# Varying a nanobody against a Pseudomonas acyl carrier protein

Target, an acyl carrier protein from Pseudomonas: MADPHSEMVIRCIVERLGLDRPPPVETRLIDLGMDSLDIVELLEDINKETGETISVKAISEGTTVSQLTALTRVQ

Starting nanobody, numbered sequentially along the chain: QVQLVETGGGLVQAGGSLRLSCAASGNTDNIEILGWYRQAPGKQRELVAAITSGGKTKYADSVQGRFTISRDNAKNAVYLQMNSLTPEDTAVYFCNAVTYLGDESLNFDDYWGQGTQVTVSS

Backbone model:
Amino acid sequence: MADPHSEMVIRCIVERLGLDRPPPVETRLIDLGMDSLDIVELLEDINKETGETISVKAISEGTTVSQLTALTRVQ
Amino acid sequence: QVQLVETGGGLVQAGGSLRLSCAASGNTDNIEILGWYRQAPGKQRELVAAITSGGKTKYADSVQGRFTISRDNAKNAVYLQMNSLTPEDTAVYFCNAVTYLGDESLNFDDYWGQGTQVTVSS
């Protein structure tokens, strides 16, 4: 079972995109059909959960679900 | 490289309306998203509404149906019409711009205004 942070990030993705099941963690965000606005909103969801303010600057076209999880982890 | 200046905040009675404006200046050519966030005392900043250069909009659930975002691309300005205001809408409202360079790589930057106070009295 993934750690609580990873589960939260995946839940945010699933809920925002209306997915039936979690995507594979190596899936790129852009390959989930996320546009720039979707990315901004996803970060907002995650930042609300963590209390952090991770900037959209941290995201690139190659960013995967697993990398997003790592980027957004509270230290 | 992008400066954002908010105007239109103030004190309003519950049930009232207010319109916020934000003007962008500087390197505005690559602004893809303009938006409004708000932060109430002791709370985390939250997204209120956003609009893309193509006119696609999204709203926080708490404001859906009451607030309307619009933009004037010629003026590089974004507006937030806030209707049916309640004391829970009291916050500092921040304008946000997201730039996207639009080549084979996604290169995002974001910019923030200084904020404008909205206070809704009961």

All structures and outcomes described here were predicted by computation, and none was measured.

## 1. Val98→Tyr

The nanobody's Val98, in CDR3, rested against the target's Val56. With tyrosine there, predicted affinity fell, and the starting design remained the parent. The variant could not be placed reliably on the target, perhaps because a phenol ring needs more room than this valine-to-valine contact offers.

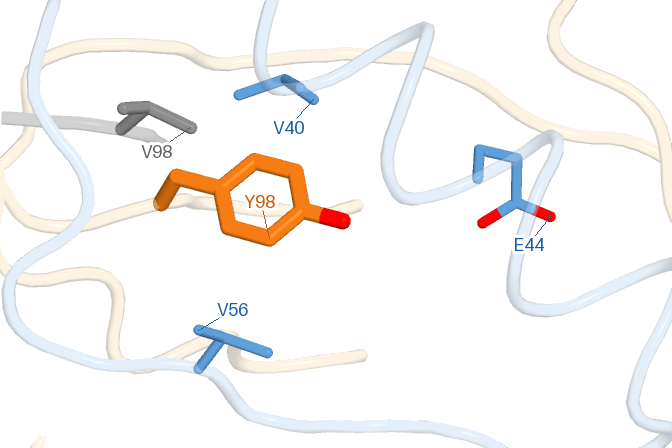
Val98→Tyr near Val40, Glu44 and Val56, with the old side chain gray, the new one orange and target residues blue. In every panel, a dashed line is a polar contact in that particular model; a bond that most other predictions lack is treated as absent in the text.

## 2. Leu106→Met, Phe108→Arg and Asp109→Asn

In CDR3, Leu106 lay against the target's Glu61, Phe108 covered its Ser36, Ile39 and Val56, and Asp109 formed a salt bridge with its Lys57. Predicted binding was weaker, so the parent was kept. No dependable binding geometry emerged. Putting a charge on a largely hydrophobic patch and neutralizing a salt bridge were both plausible costs, though they could not be separated.

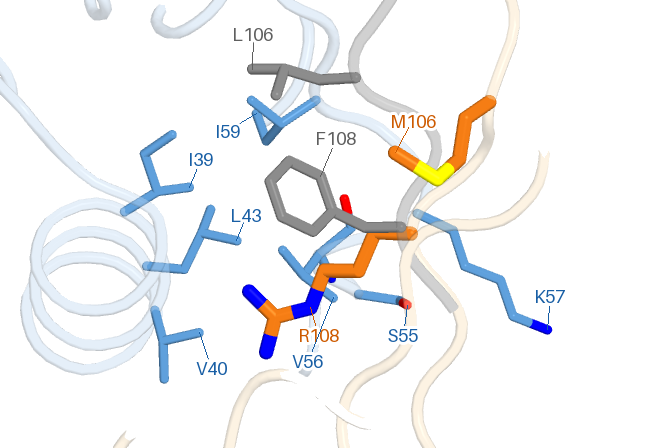
Phe108→Arg and Leu106→Met, laid onto the parent's pose, near the target's Ile39, Val56, Lys57 and Ile59.

## 3. Phe108→Leu

This time Phe108, with its contacts to the target's Ser36, Ile39 and Val56, was changed alone. Predicted affinity rose, and the variant became the parent.

Leucine touched the same residues. Nearby, the binder's Tyr100 reached the target's Ser36 and Leu106 reached its Ile30 and Ile39, although Lys56 lost a salt bridge to the target's Asp35 and Lys58 lost contact with its Leu37. A smaller hydrophobic side chain may have let this version of the loop settle more closely.

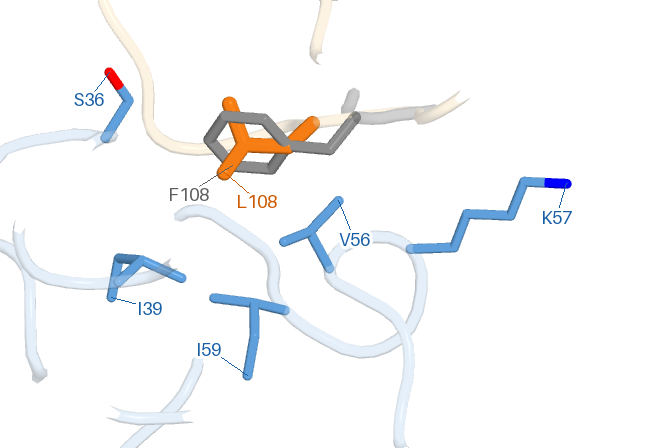
Phe108→Leu beside the target's Ser36, Ile39 and Val56.

## 4. Ser105→Arg

Ser105 in CDR3 sat against the target's Glu61. Arginine was predicted to strengthen binding and was carried forward. The contacts did not explain why: Arg105 only grazed the target's Ile30, and the binder's Tyr100 left Ser36. A positive charge may simply have suited this acidic target.

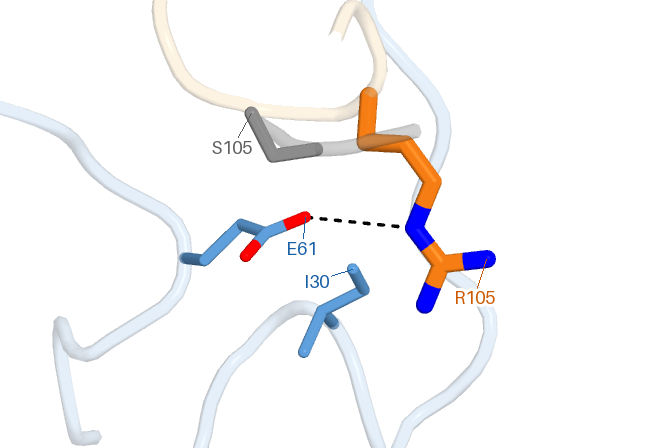
Ser105→Arg with the target's Ile30 and Glu61.

## 5. Glu32→Asp and Asp110→Glu

Glu32 in CDR1 just brushed the target's Ser36, while Asp110 in CDR3 hydrogen-bonded to its Ser55 and lay against Val56 and Lys57. Together the changes gave stronger predicted binding, and both entered the parent.

Asp32 now hydrogen-bonded to Ser36, and Glu110 retained the Ser55 bond and Val56 contact; the binder's Leu106 lost a contact with the target's Leu29. The shorter acid at 32 may have positioned its carboxylate better, but neither change was tested alone.

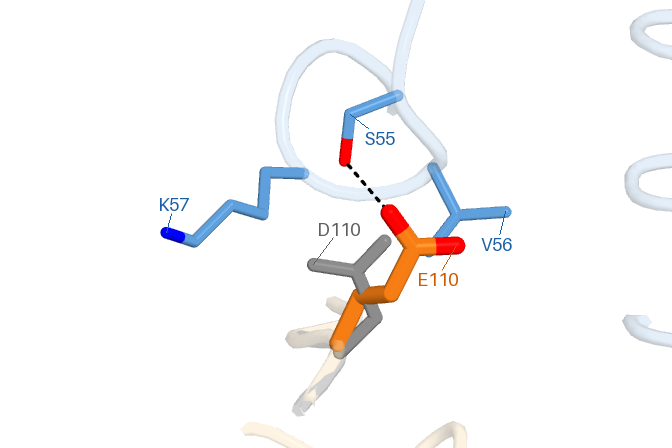
Asp110→Glu beside the target's Ser55, Val56 and Lys57.

## 6. Lys58→His

Lys58 in CDR2 lay across the target's Leu37 and Glu41. Histidine raised predicted affinity, making this variant the parent. His58 stayed against Glu41 and formed a hydrogen bond to it. The compact ring probably presented a donor to the carboxylate with less loss of freedom than a flexible lysine would suffer.

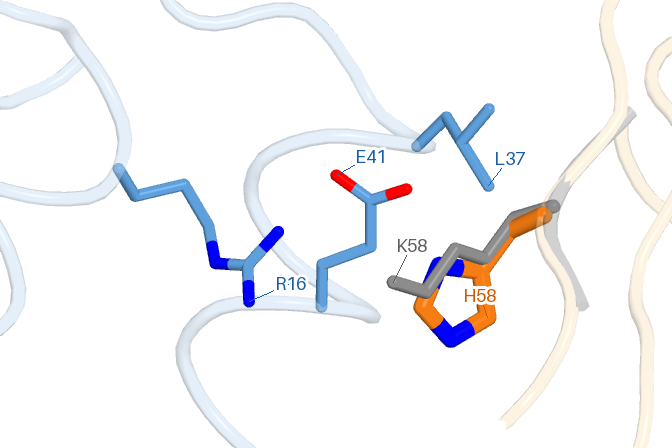
Lys58→His among the target's Arg16, Leu37 and Glu41.

## 7. Thr99→Val and Leu106→Phe

Thr99 in CDR3 had no consistent partner on the target. Leu106 touched the target's Leu29, Ile30, Asp35 and Ile39, and its backbone hydrogen-bonded to that of Ser60. Predicted affinity was essentially unchanged, and neither change was adopted.

Val99 also stayed clear of the target. Phe106 added packing with Met34 and Ser60, but the backbone bond disappeared, as did the contact between the binder's Leu108 and Ser36. Gains and losses may have cancelled.

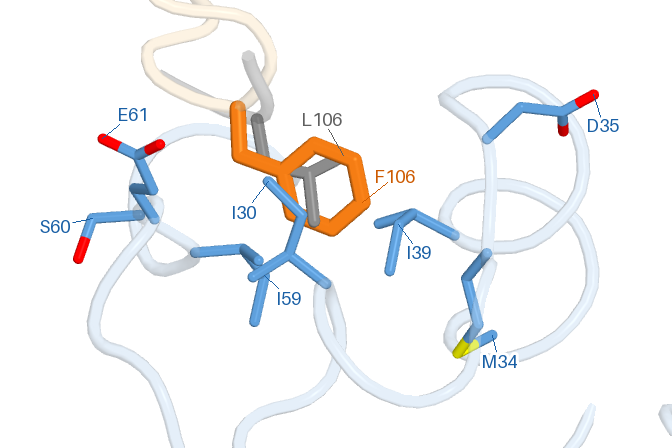
Leu106→Phe near the target's Ile30, Met34, Ile39 and Ser60.

## 8. Asp103→Gly, Glu104→Gly and Leu106→Phe

In CDR3, Asp103 made no lasting target contact, Glu104 sat close to the like-charged Glu61 of the target, and Leu106 occupied the patch around its Ile30 and Ile39. Predicted binding stayed about level, so the parent stood.

Both glycines skimmed Glu61, Phe106 spread onto Met34 and Glu61, and the binder's His58 reached the target's Leu37. Any relief from charge repulsion may have been offset by a floppier loop or the loss of the backbone bond to Ser60.

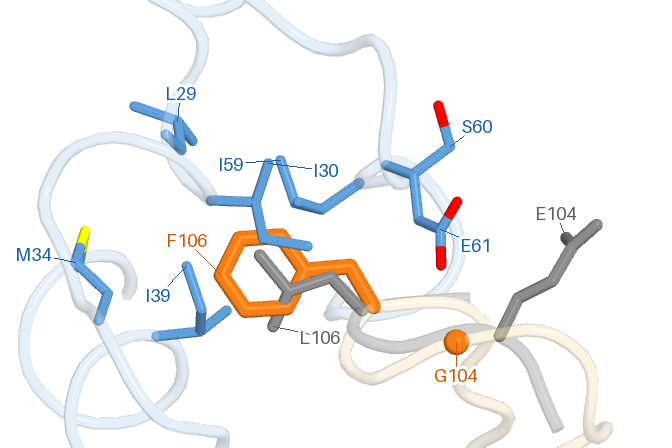
Leu106→Phe and Glu104→Gly near the target's Ile30, Met34, Ile39 and Glu61.

## 9. His58→Tyr and Glu110→Lys

His58 hydrogen-bonded to the target's Glu41; Glu110 bonded to its Ser55 and rested on Val56 and Lys57. Predicted affinity fell sharply, and the variant was dropped. Its position on the target was too uncertain to read contacts from. Lysine at 110 would bring a positive charge beside Lys57, a likely penalty, though the larger ring at 58 could also have contributed.

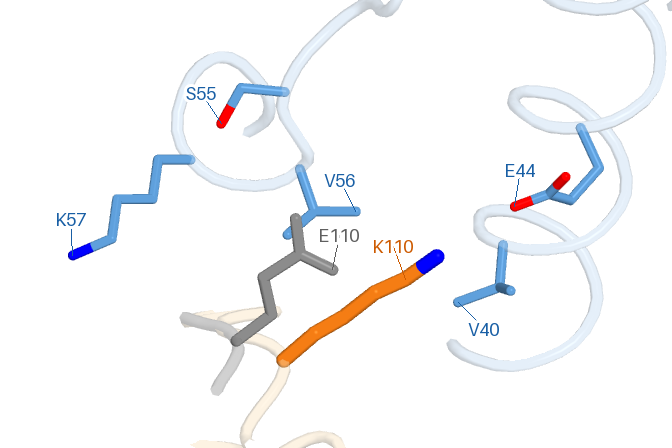
Glu110→Lys near the target's Ser55, Val56 and Lys57.

## 10. Ala50→Thr and Asp109→Leu

Ala50 in CDR2 lightly touched the target's Leu37, and Asp109 was salt-bridged to its Lys57. The pair was predicted to weaken binding greatly, leaving the parent in place. No convincing complex was obtained. Leucine cannot pair with a lysine's charge, which made 109 the natural suspect, but crowding by Thr50 was not excluded.

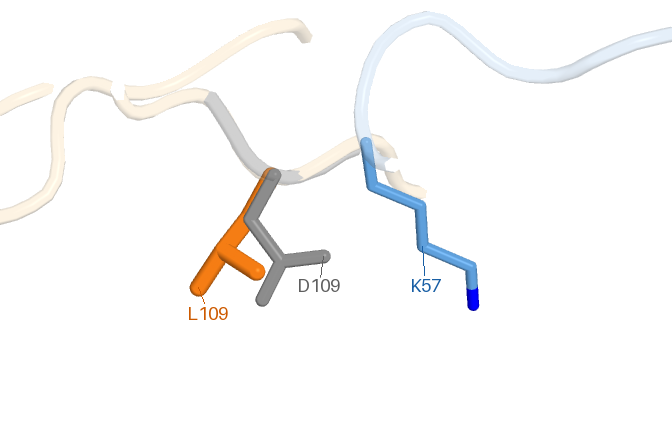
Asp109→Leu beside the target's Lys57.

## 11. Leu106→Phe

Here the only change was at Leu106, which touched the target's Leu29, Ile30, Asp35 and Ile39 and shared a backbone hydrogen bond with Ser60. Predicted affinity hardly moved, and leucine stayed. The ring again gained Met34 and Ser60 contacts while the backbone bond was lost, suggesting that the patch accepted extra bulk without rewarding it.

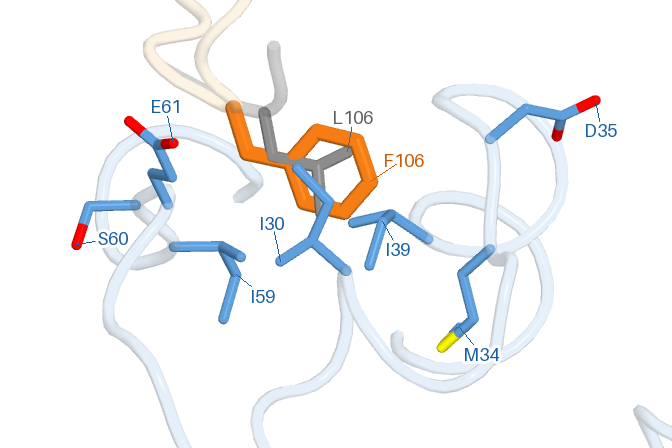
Leu106→Phe with the target's Ile30, Met34, Asp35, Ile39 and Ser60.

## 12. Ala50→Thr, Thr52→Gln and Arg105→Leu

In CDR2, Ala50 grazed the target's Leu37 and Thr52 packed against it; Arg105 by now rested on the target's Ile30. Predicted binding weakened, and the parent was retained.

Thr50 brushed Leu37 and Val40, Gln52 added a hydrogen bond to Ser36, and Leu105 kept the Ile30 contact. However, the binder's Lys56 lost its salt bridge to Asp35, which had reappeared in the parent. That loss, or removal of arginine's charge, may have outweighed the new bond.

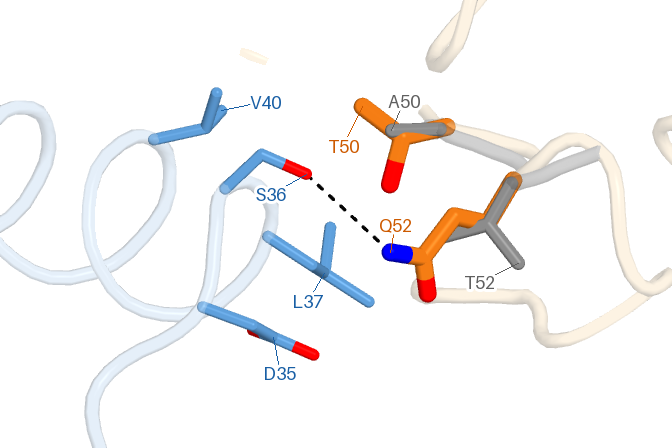
Thr52→Gln and Ala50→Thr near the target's Asp35, Ser36, Leu37 and Val40.

## 13. Thr99→Val, Asp103→Gly and Leu108→Phe

Neither Thr99 nor Asp103 held a stable target contact, while Leu108, here returned to its original phenylalanine, touched the target's Ser36 and Val56. Predicted affinity rose, and all three changes passed into the parent.

The changed residues gained no partners themselves. Instead, the binder's Glu104 hydrogen-bonded to the backbone of the target's Glu61, Arg105 bonded to Glu61 through its own backbone, and His58 reached Leu37. Leu106 lost its Asp35 contact, and Asp109 packed less closely on Lys57 while keeping the salt bridge. CDR3 had probably rearranged, but no single change could be credited. Given variant 3, the preference at 108 may depend on the surrounding loop.

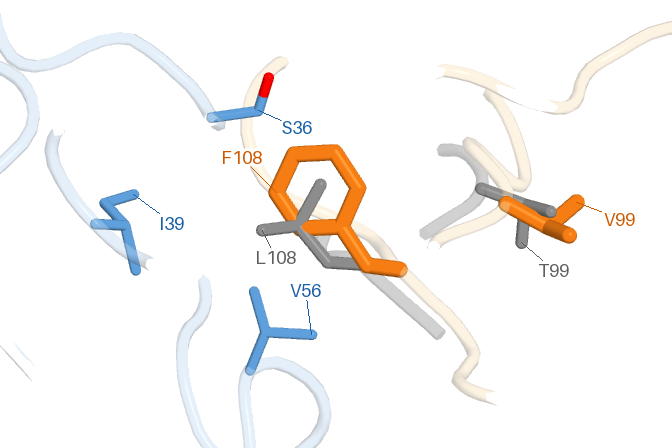
Leu108→Phe and Thr99→Val near the target's Ser36, Ile39 and Val56.

## 14. Ile33→Val, Thr52→Leu and Arg105→His

Ile33 in CDR1 touched the target's Ser36 and Leu37, Thr52 touched Leu37, and Arg105 lay on Ile30 with its backbone bonded to Glu61. This combination lowered predicted affinity and was set aside.

Val33 kept its partners and Leu52 added Asp35. The binder's Lys56 gained a salt bridge to Asp38, and Phe108 reached Ile39 and Ile59. But His105 lost steady contact, and Glu104 came away from Glu61, so release of this stretch of CDR3 was a plausible cause.

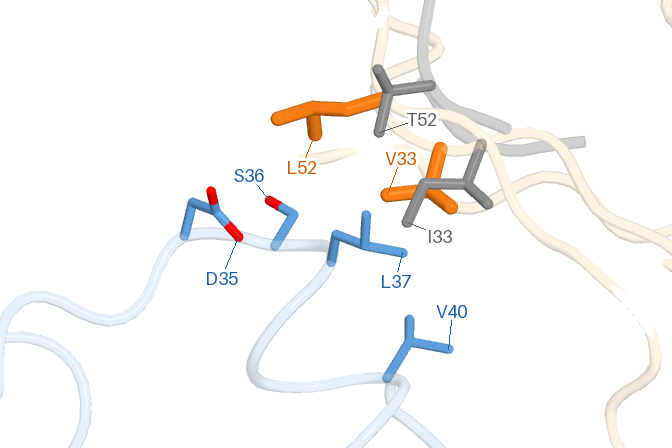
Ile33→Val and Thr52→Leu near the target's Asp35, Ser36, Leu37 and Val40.

## 15. Glu104→Asp and Asp109→Pro

Glu104 hydrogen-bonded to the backbone of the target's Glu61 despite their like charges, and Asp109 paired with its Lys57. Predicted binding was much weaker, so the parent continued.

Neither new residue engaged the target consistently. The binder's Arg105 also left Ile30 and Leu106 left Ile39, although Lys56 paired with Asp38 and Phe108 reached Ile39 and Ile59. Aspartate may have been too short at 104, while proline removed the charge at 109 and could have distorted the loop.

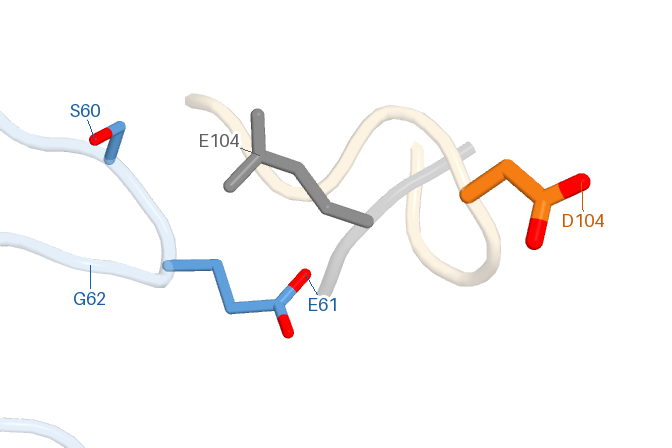
Glu104→Asp beside the target's Ser60, Glu61 and Gly62.

## 16. Leu106→Phe

In the current parent, Leu106 contacted the target's Ile30, Ile39, Ser60 and Glu61. Phenylalanine left predicted affinity much the same and was not kept. It added Leu29, Met34 and Ile59, and this time there was no Ser60 backbone bond to lose. Leucine apparently already supplied the useful hydrophobic packing.

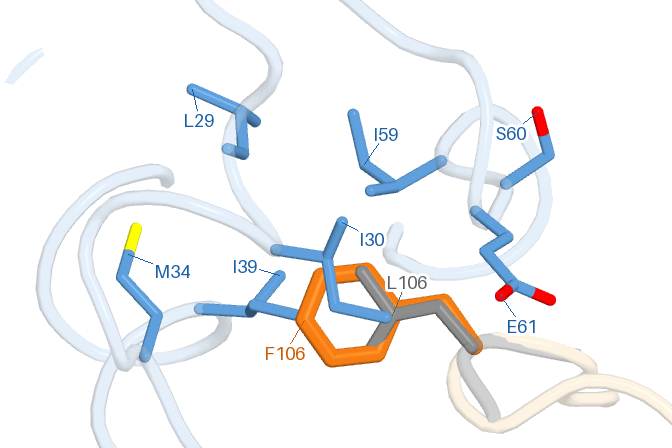
Leu106→Phe among the target's Leu29, Ile30, Met34, Ile39 and Ile59.

## 17. Val98→Thr and Asp109→Pro

Val98 packed against the target's Val56, and Asp109 held the salt bridge to its Lys57. Predicted affinity dropped steeply, and the parent stayed. The variant had no trustworthy placement on the target. Threonine would put a hydroxyl into a nonpolar contact and proline would abolish the ion pair; either could have been responsible.

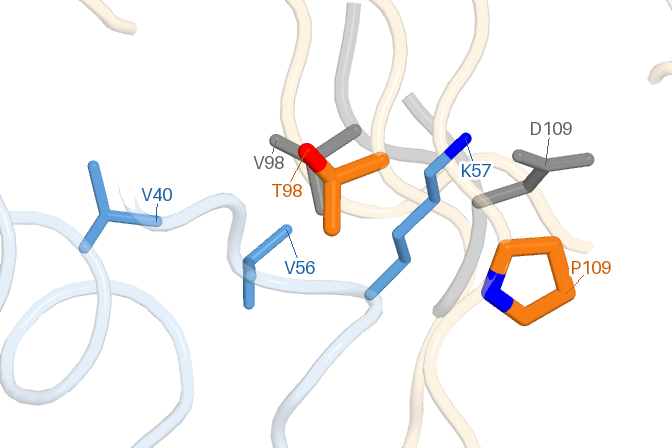
Val98→Thr and Asp109→Pro near the target's Val40, Val56 and Lys57.

## The resulting design

The best design was variant 13, with a confidently modelled interface and far stronger predicted binding than the start. It carried Glu32→Asp, Lys58→His, Thr99→Val, Asp103→Gly, Ser105→Arg and Asp110→Glu, with position 108 back at phenylalanine.

Final sequence: QVQLVETGGGLVQAGGSLRLSCAASGNTDNIDILGWYRQAPGKQRELVAAITSGGKTHYADSVQGRFTISRDNAKNAVYLQMNSLTPEDTAVYFCNAVVYLGGERLNFDEYWGQGTQVTVSS

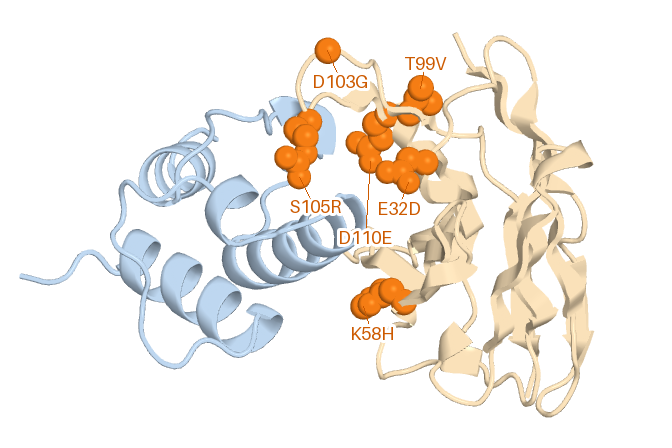
The whole final complex, with the target pale blue, the binder pale orange and side chains differing from the start as orange spheres.

## What this target wants from a binder

The predictions favored hydrophobic CDR3 side chains with polar anchors beside them. Valine at binder position 98 suited the target's Val56, and leucine or phenylalanine served both at 106, against Ile30 and Ile39, and at 108, against Ser36 and Val56. Asp109 paired with the target's Lys57, and Glu110 bonded to its Ser55. Every variant lacking Asp109 had weaker predicted binding, though each also carried other changes. Arginine was preferred to serine at 105 and, with Glu104, held the loop against the target's Glu61.

Outside CDR3, the binder's Ile33, Thr52 and Lys56 covered the target's Leu37, with Lys56 also pairing with Asp35. Short hydrogen-bonding side chains fitted at 32 and 58: aspartate for Ser36 and histidine for Glu41. Framework Gln44 bonded to the backbone of the target's Asn47 and Glu52, and Leu47 met its Glu44, but neither was varied.

The predictions argued against tyrosine at 98 and, less directly, against arginine at 108, lysine at 110 and loss of the acid at 109. Extra contacts alone did not raise predicted affinity, as phenylalanine at 106 repeatedly showed.